Q: What is the target?

A: It is subunit 2 of the H/ACA ribonucleoprotein complex from Tubulinosematidae, possibly just one domain of it.

Q: Here are the sequences.

Target: MTTSSIDPRATPLASEDQCSQLYTKIKILRNAKNVRIGINEVTKVLNDGKAQLVAIAADIVPFEIIQTLPMICEDKNVSFIFCRSSAALGNATGVNRASACVIFYTNDNEYKRNDKIIKDLKLTLG

Starting binder, a 91-residue minibinder: GLTKEERKQILEVLKVAIKYGVKGQPEEIKRKAKRVIEVADLLNDEDFEELVRYFVVAGGYAFMQGDEEDVKTFFINLDSKVKILLRRSRQ

A model of the two together, with the target as the first chain:
Amino acid sequence: MTTSSIDPRATPLASEDQCSQLYTKIKILRNAKNVRIGINEVTKVLNDGKAQLVAIAADIVPFEIIQTLPMICEDKNVSFIFCRSSAALGNATGVNRASACVIFYTNDNEYKRNDKIIKDLKLTLG
Amino acid sequence: GLTKEERKQILEVLKVAIKYGVKGQPEEIKRKAKRVIEVADLLNDEDFEELVRYFVVAGGYAFMQGDEEDVKTFFINLDSKVKILLRRSRQ
């Protein structure tokens, strides 16, 4: 079996089942405005303090483009996980291009069920 | 590892590169760049080398392939990285 080389710094790496659940939740939550896409938007949301979970594509070259995201997440106690494919991540978000990262965030309580979806996803991912 | 003279030379090149790269950015981003310059020399050699590598690789990508928003995001992340590296070295 042949797999793409994954940078050793891309940890923790989601299993295939975890990636599938991640993509499903992205599809649900992208329409409810609980998801932002791309390094610029993810950086903005991380600074905002409402961040709940960051998914980062492990196949981004050079790795340094996304290198700071785990560091910032650890600093701010935000959960994060690497997924294997930026193409799959982009597809889940509904854009017609690869995406380097996605962030899940909470809005001021009009979306309480979405907060539970995000919480349950975080438990599933570890 | 780096000699003291090599590190000093690299630090001066880094300072110039940061000052050049931040031209045209808003004042808030210029302040972050200035802070990076001010505290970069406080890092141990390993963390300093990591900061330089990040600047060259991620910064090079932002400057050569990115737009102005990508450059802004790079400096925000550079500032975050130097602060985290410094805090991590202090335990």

Where do they meet?

A: The binder's third and fourth helices lie against a mostly helical site, comprising target residues I39, N40, T43, K44 and N47, a loop with V61 and P62, and a stretch from E64 to D75. All structures and binding outcomes here are computed and would need experiments to confirm them.

Q: Each variant carries substitutions in the binder and is compared with the reference, the best design so far. What does L85V do?

A: L85, on helix 4, packs against target M71. The substitution gives a predicted gain and becomes the reference. Valine hardly reaches M71 and binder K81 leaves target T68, but binder E50 gains a hydrogen bond to target Q67. The benefit may come from this rearrangement more than from valine itself.

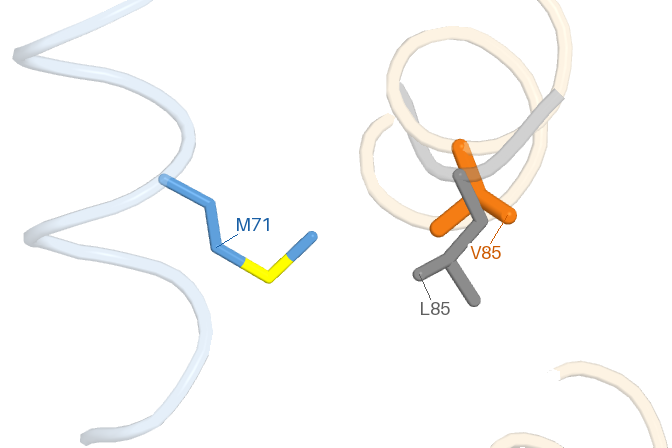
L85V beside target M71, with the old side chain gray, the new one orange and target residues blue. Each close-up shows one of several predicted models, with close polar atoms joined by dashes; the text goes by what most predictions agree on, which may be fewer bonds.

Q: What about V82A?

A: V82 sits on helix 4 without lasting target contact. Alanine brings a large predicted loss, and no reliable binding pose emerges. The contacts do not explain why.

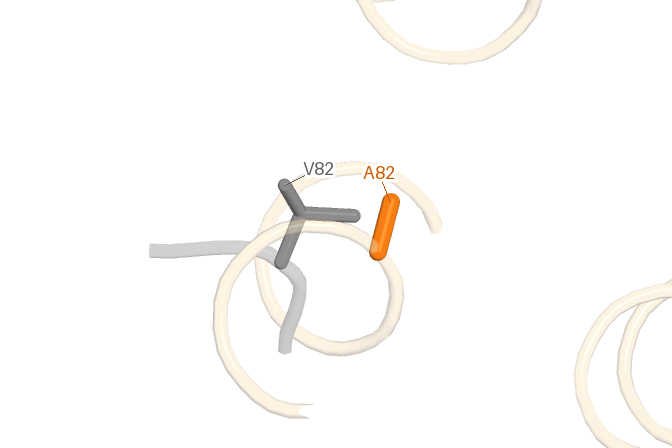
V82A, with no target residue close enough to draw.

Q: And S80I?

A: S80, also on helix 4, rests against target I72. This variant is far inferior by the score and cannot be placed confidently. Isoleucine might seem a natural partner for I72, but its branched bulk may not fit where serine does.

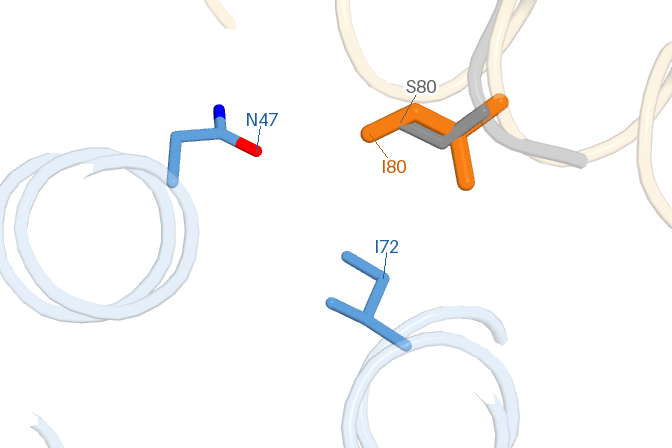
S80I with target N47 and I72.

Q: How does Y54H+A58S+N77G fare?

A: On helix 3, Y54 touches target E64, Q67 and T68, and A58 touches E64. On helix 4, N77 hydrogen-bonds to target T43 and T68. The predicted loss is large, with the pose left uncertain. Glycine cannot make those side-chain bonds and tends to weaken helices, though no single substitution can be blamed.

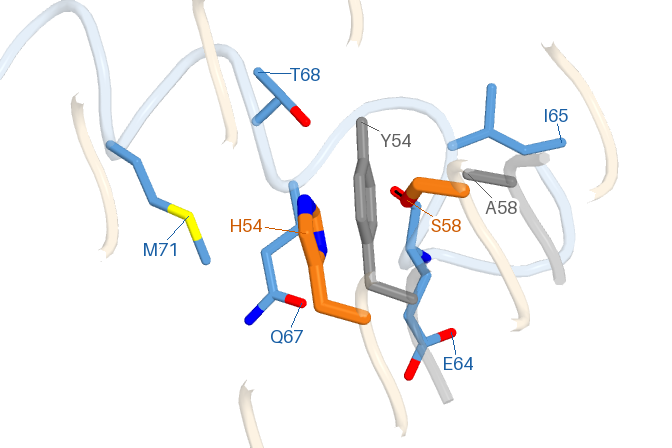
Y54H and A58S with target E64, I65, Q67, T68 and M71.

Q: What happens with A58K+S80N+R87Q?

A: A58 lies against target E64 and S80 against I72, while R87 on helix 4 forms a salt bridge with target D75. The combination is far inferior by the score, and the prediction finds no convincing arrangement. Crowding at two small positions and removal of a charge pair are both plausible causes.

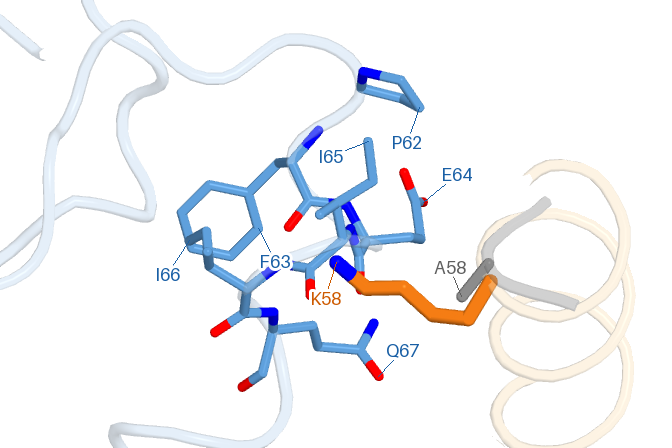
A58K laid onto the earlier design's pose, near target residues P62 through Q67.

Q: What does E69S change?

A: E69, on helix 4, touches target N40 and forms a salt bridge with K44, though it also sits near the like-charged target E41. A large predicted loss follows. Serine hydrogen-bonds to N40, but the bridge is gone and binder I76 loses contact with target T43. Pairing with K44 apparently matters more than relieving repulsion from E41.

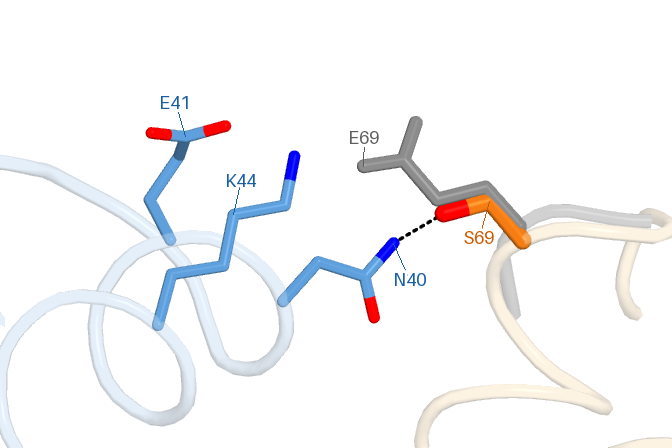
E69S with target N40, E41 and K44.

Q: And E50F+R53L+R88E?

A: On helix 3, E50 hydrogen-bonds to target Q67 and R53 grazes E64. R88, on helix 4, has a salt bridge to target E74. By the score this variant is far inferior, with no dependable pose. Putting a negative charge opposite E74 could be responsible, but the two new hydrophobic residues may contribute.

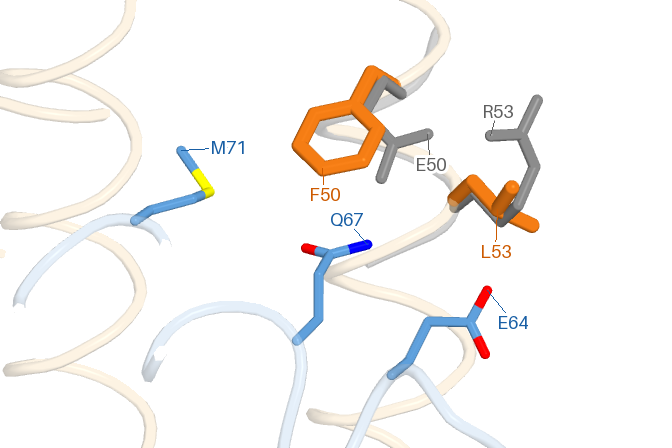
E50F and R53L laid onto the earlier design's pose, with target E64, Q67 and M71.

Q: What comes of K81M?

A: K81, on helix 4, hydrogen-bonds to target Q67 and leans on M71. The result is a predicted gain, so the reference now carries L85V+K81M. Methionine keeps the M71 contact and gives up the hydrogen bond. It probably suits this partly nonpolar spot by offering a long, flexible chain without a charge to bury.

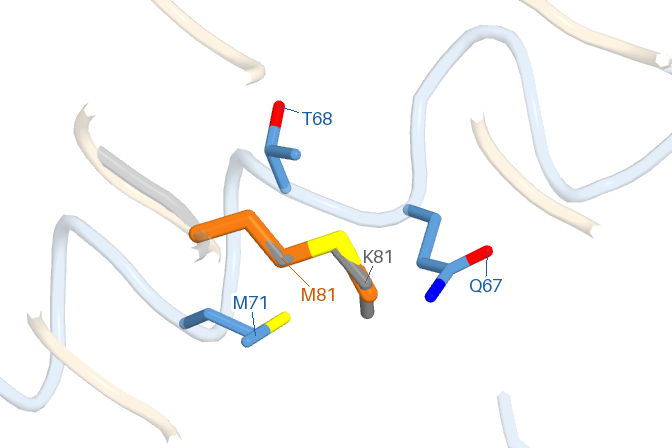
K81M with target Q67, T68 and M71.

Q: How about V13I?

A: V13, on helix 1, has no stable contact with the target. The prediction is essentially unchanged, and the reference stays. Isoleucine makes no steady contact either, and binder Y54 slips off target Q67 at no evident cost.

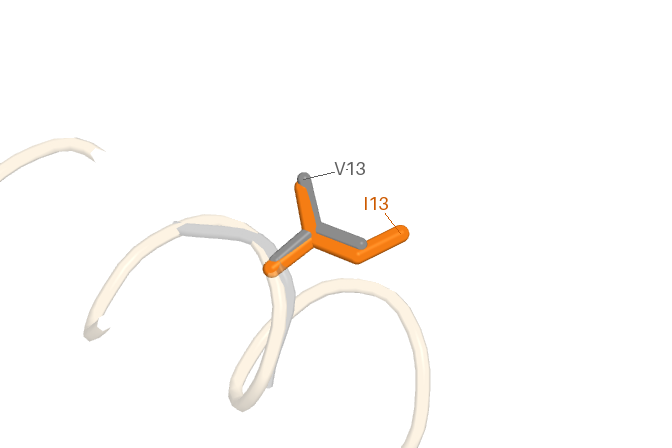
V13I, with no target residue near enough to show.

Q: What does V57W+D70E+I84T do?

A: V57, on helix 3, packs against target P62 and E64. On helix 4, D70 hydrogen-bonds to target N40, and I84 nestles against M71, I72 and D75. Together the substitutions cause a large predicted loss and leave the binder's placement unresolved. Tryptophan may be too bulky, glutamate too long or threonine too polar, and this variant cannot separate them.

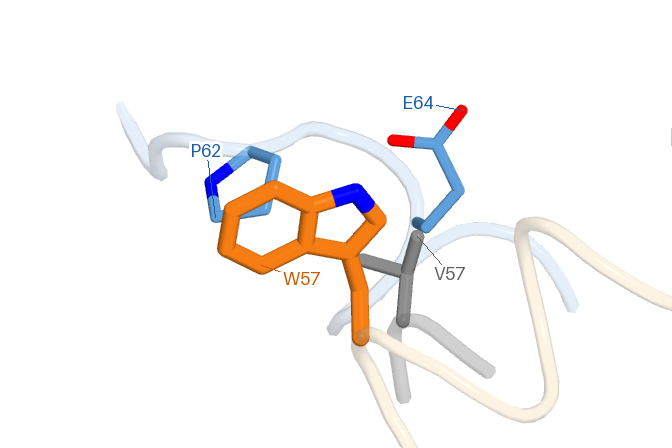
V57W with target P62 and E64.

Q: And E6K?

A: E6 is on helix 1 and does not engage the target consistently. The variant comes out about level with the reference and is not kept. Lysine finds no partner on the target either, which probably explains why the charge reversal matters so little.

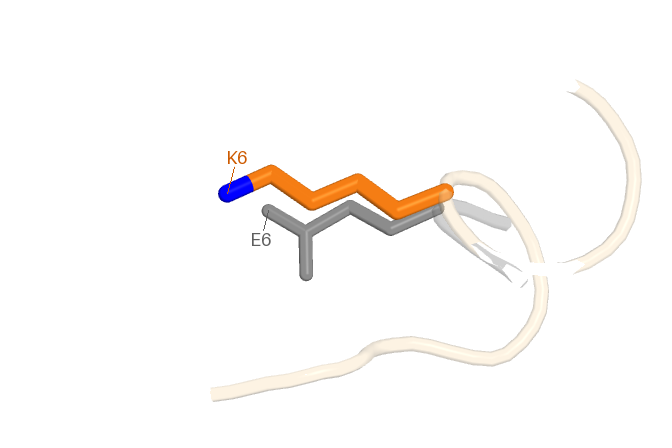
E6K, with no target residue within drawing range.

Q: What about I84M?

A: I84 contacts target M71, I72 and D75. Methionine here is far inferior by the score. It still reaches M71 and D75 but misses I72, and binder R88 loses its salt bridge to target E74. The patch seems to need isoleucine's branched shape as well as its hydrophobicity.

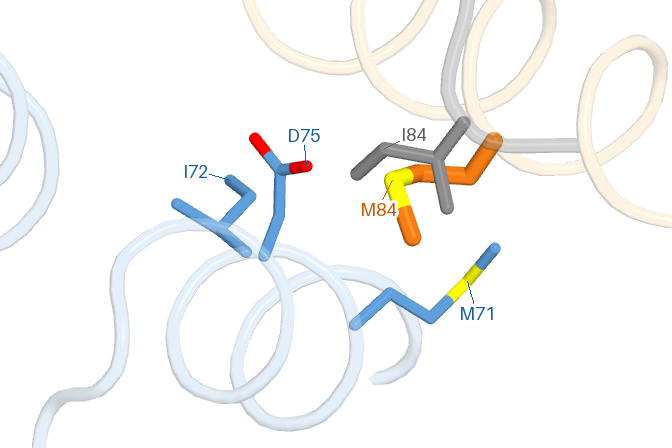
I84M with target M71, I72 and D75.

Q: How does Y54R fare?

A: Y54 lies across target E64, Q67 and T68. Replacing it produces a large predicted loss and no trustworthy pose. Arginine could in principle pair with E64, but that apparently cannot make up for the aromatic ring's broad packing surface.

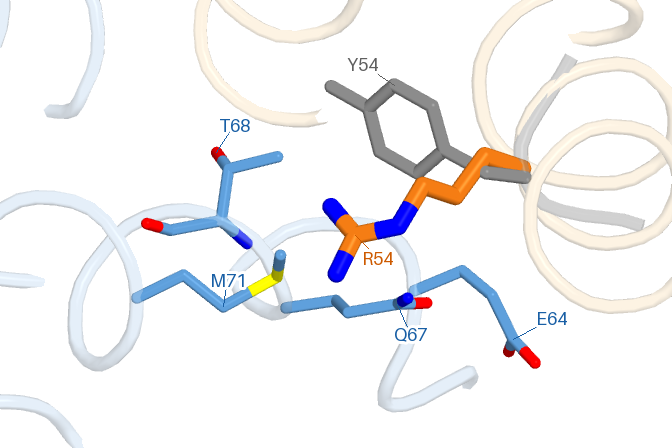
Y54R laid onto the earlier design's pose, with target E64, Q67, T68 and M71.

Q: What happens with E50T+V82A+V85L?

A: E50 hydrogen-bonds to target Q67, V82 has no regular target contact, and V85 only brushes M71. This variant is superior by the score and becomes the reference. T50 scarcely touches Q67, A82 stays out of contact, and the restored L85 packs against M71. Binder M81 now also reaches target Q67 and T68, and binder R53 settles against E64, while Y54 leaves Q67.

Closer packing may explain the gain, though no one substitution earns the credit. V82A alone was a large predicted loss and leucine 85 was earlier inferior to valine, so their effects seem to depend on the surrounding residues.

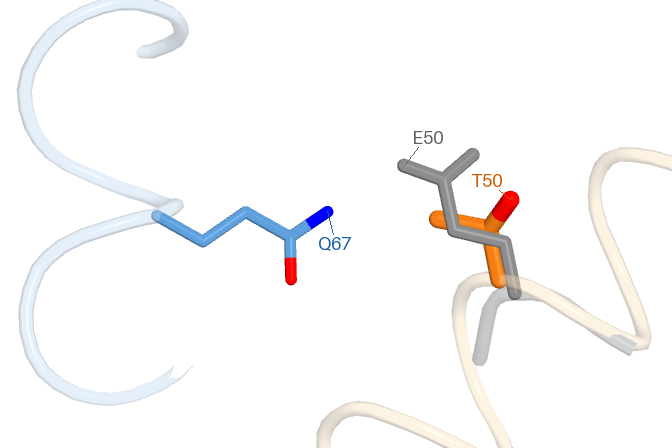
E50T beside target Q67.

Q: And M81L?

A: M81 now spans target Q67, T68 and M71. Leucine gives a predicted loss. It retains only M71, and binder A58 loses touch with target E64. The shorter, branched chain probably lacks methionine's reach.

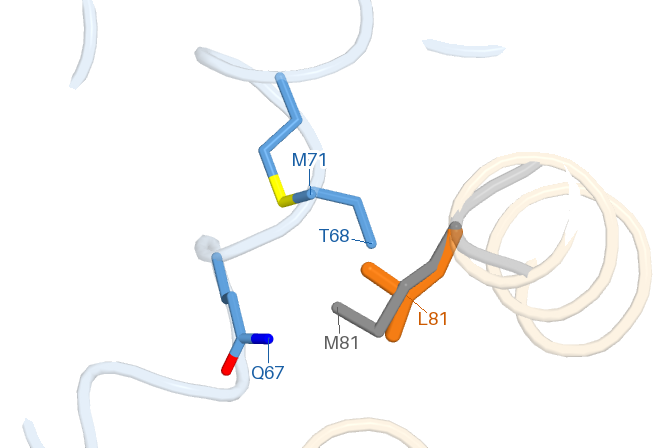
M81L with target Q67, T68 and M71.

Q: What does R53M+Y54R+D70N give?

A: R53 packs against target E64, Y54 against E64 and T68, and D70 hydrogen-bonds to target N40. The variant is far inferior by the score, with its binding mode undetermined. Y54R alone did similar damage in an earlier reference, so it may suffice here, leaving the other substitutions' effects unknown.

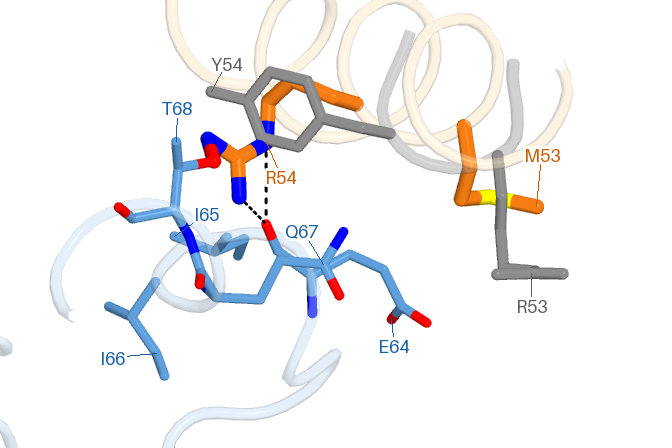
Y54R and R53M with target E64, I65, I66, Q67 and T68.

Q: Which design is best overall?

A: It is the one carrying E50T+K81M+V82A relative to the start, with leucine back at 85. It is far superior to the starting binder by the score, and its interface is predicted with confidence.

Final sequence: GLTKEERKQILEVLKVAIKYGVKGQPEEIKRKAKRVIEVADLLNDEDFETLVRYFVVAGGYAFMQGDEEDVKTFFINLDSMAKILLRRSRQ

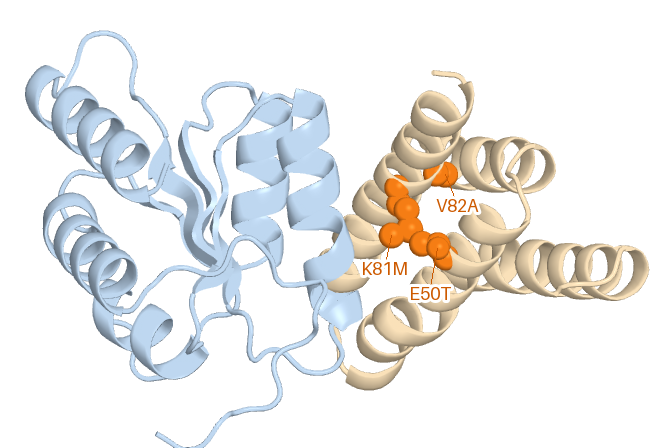
The final complex, with the target pale blue, the binder pale orange and side chains that differ from the start as orange spheres.

Q: What does this target want from a binder?

A: The predictions favor closely fitted packing flanked by charge pairs. On helix 4, that means flexible methionine at 81 across target Q67, T68 and M71, branched isoleucine at 84 against M71 and I72, and a small residue at 80. Position 85 takes leucine or valine, depending on context. On helix 3, aromatic Y54 covers target E64 and T68, with binder V57, A58 and Y61 packing around target P62, E64 and I65.

Binder E69 should stay acidic for target K44. The best design also keeps salt bridges from R87 and R88 to target D75 and E74, and hydrogen bonds from D70 and T73 to target N40 and from N77 to T43 and T68, although none of these residues was changed alone.

The predictions disfavor bulk at 80, arginine at 54, loss of the charge at 69, and treating hydrophobic residues as interchangeable at 81 or 84.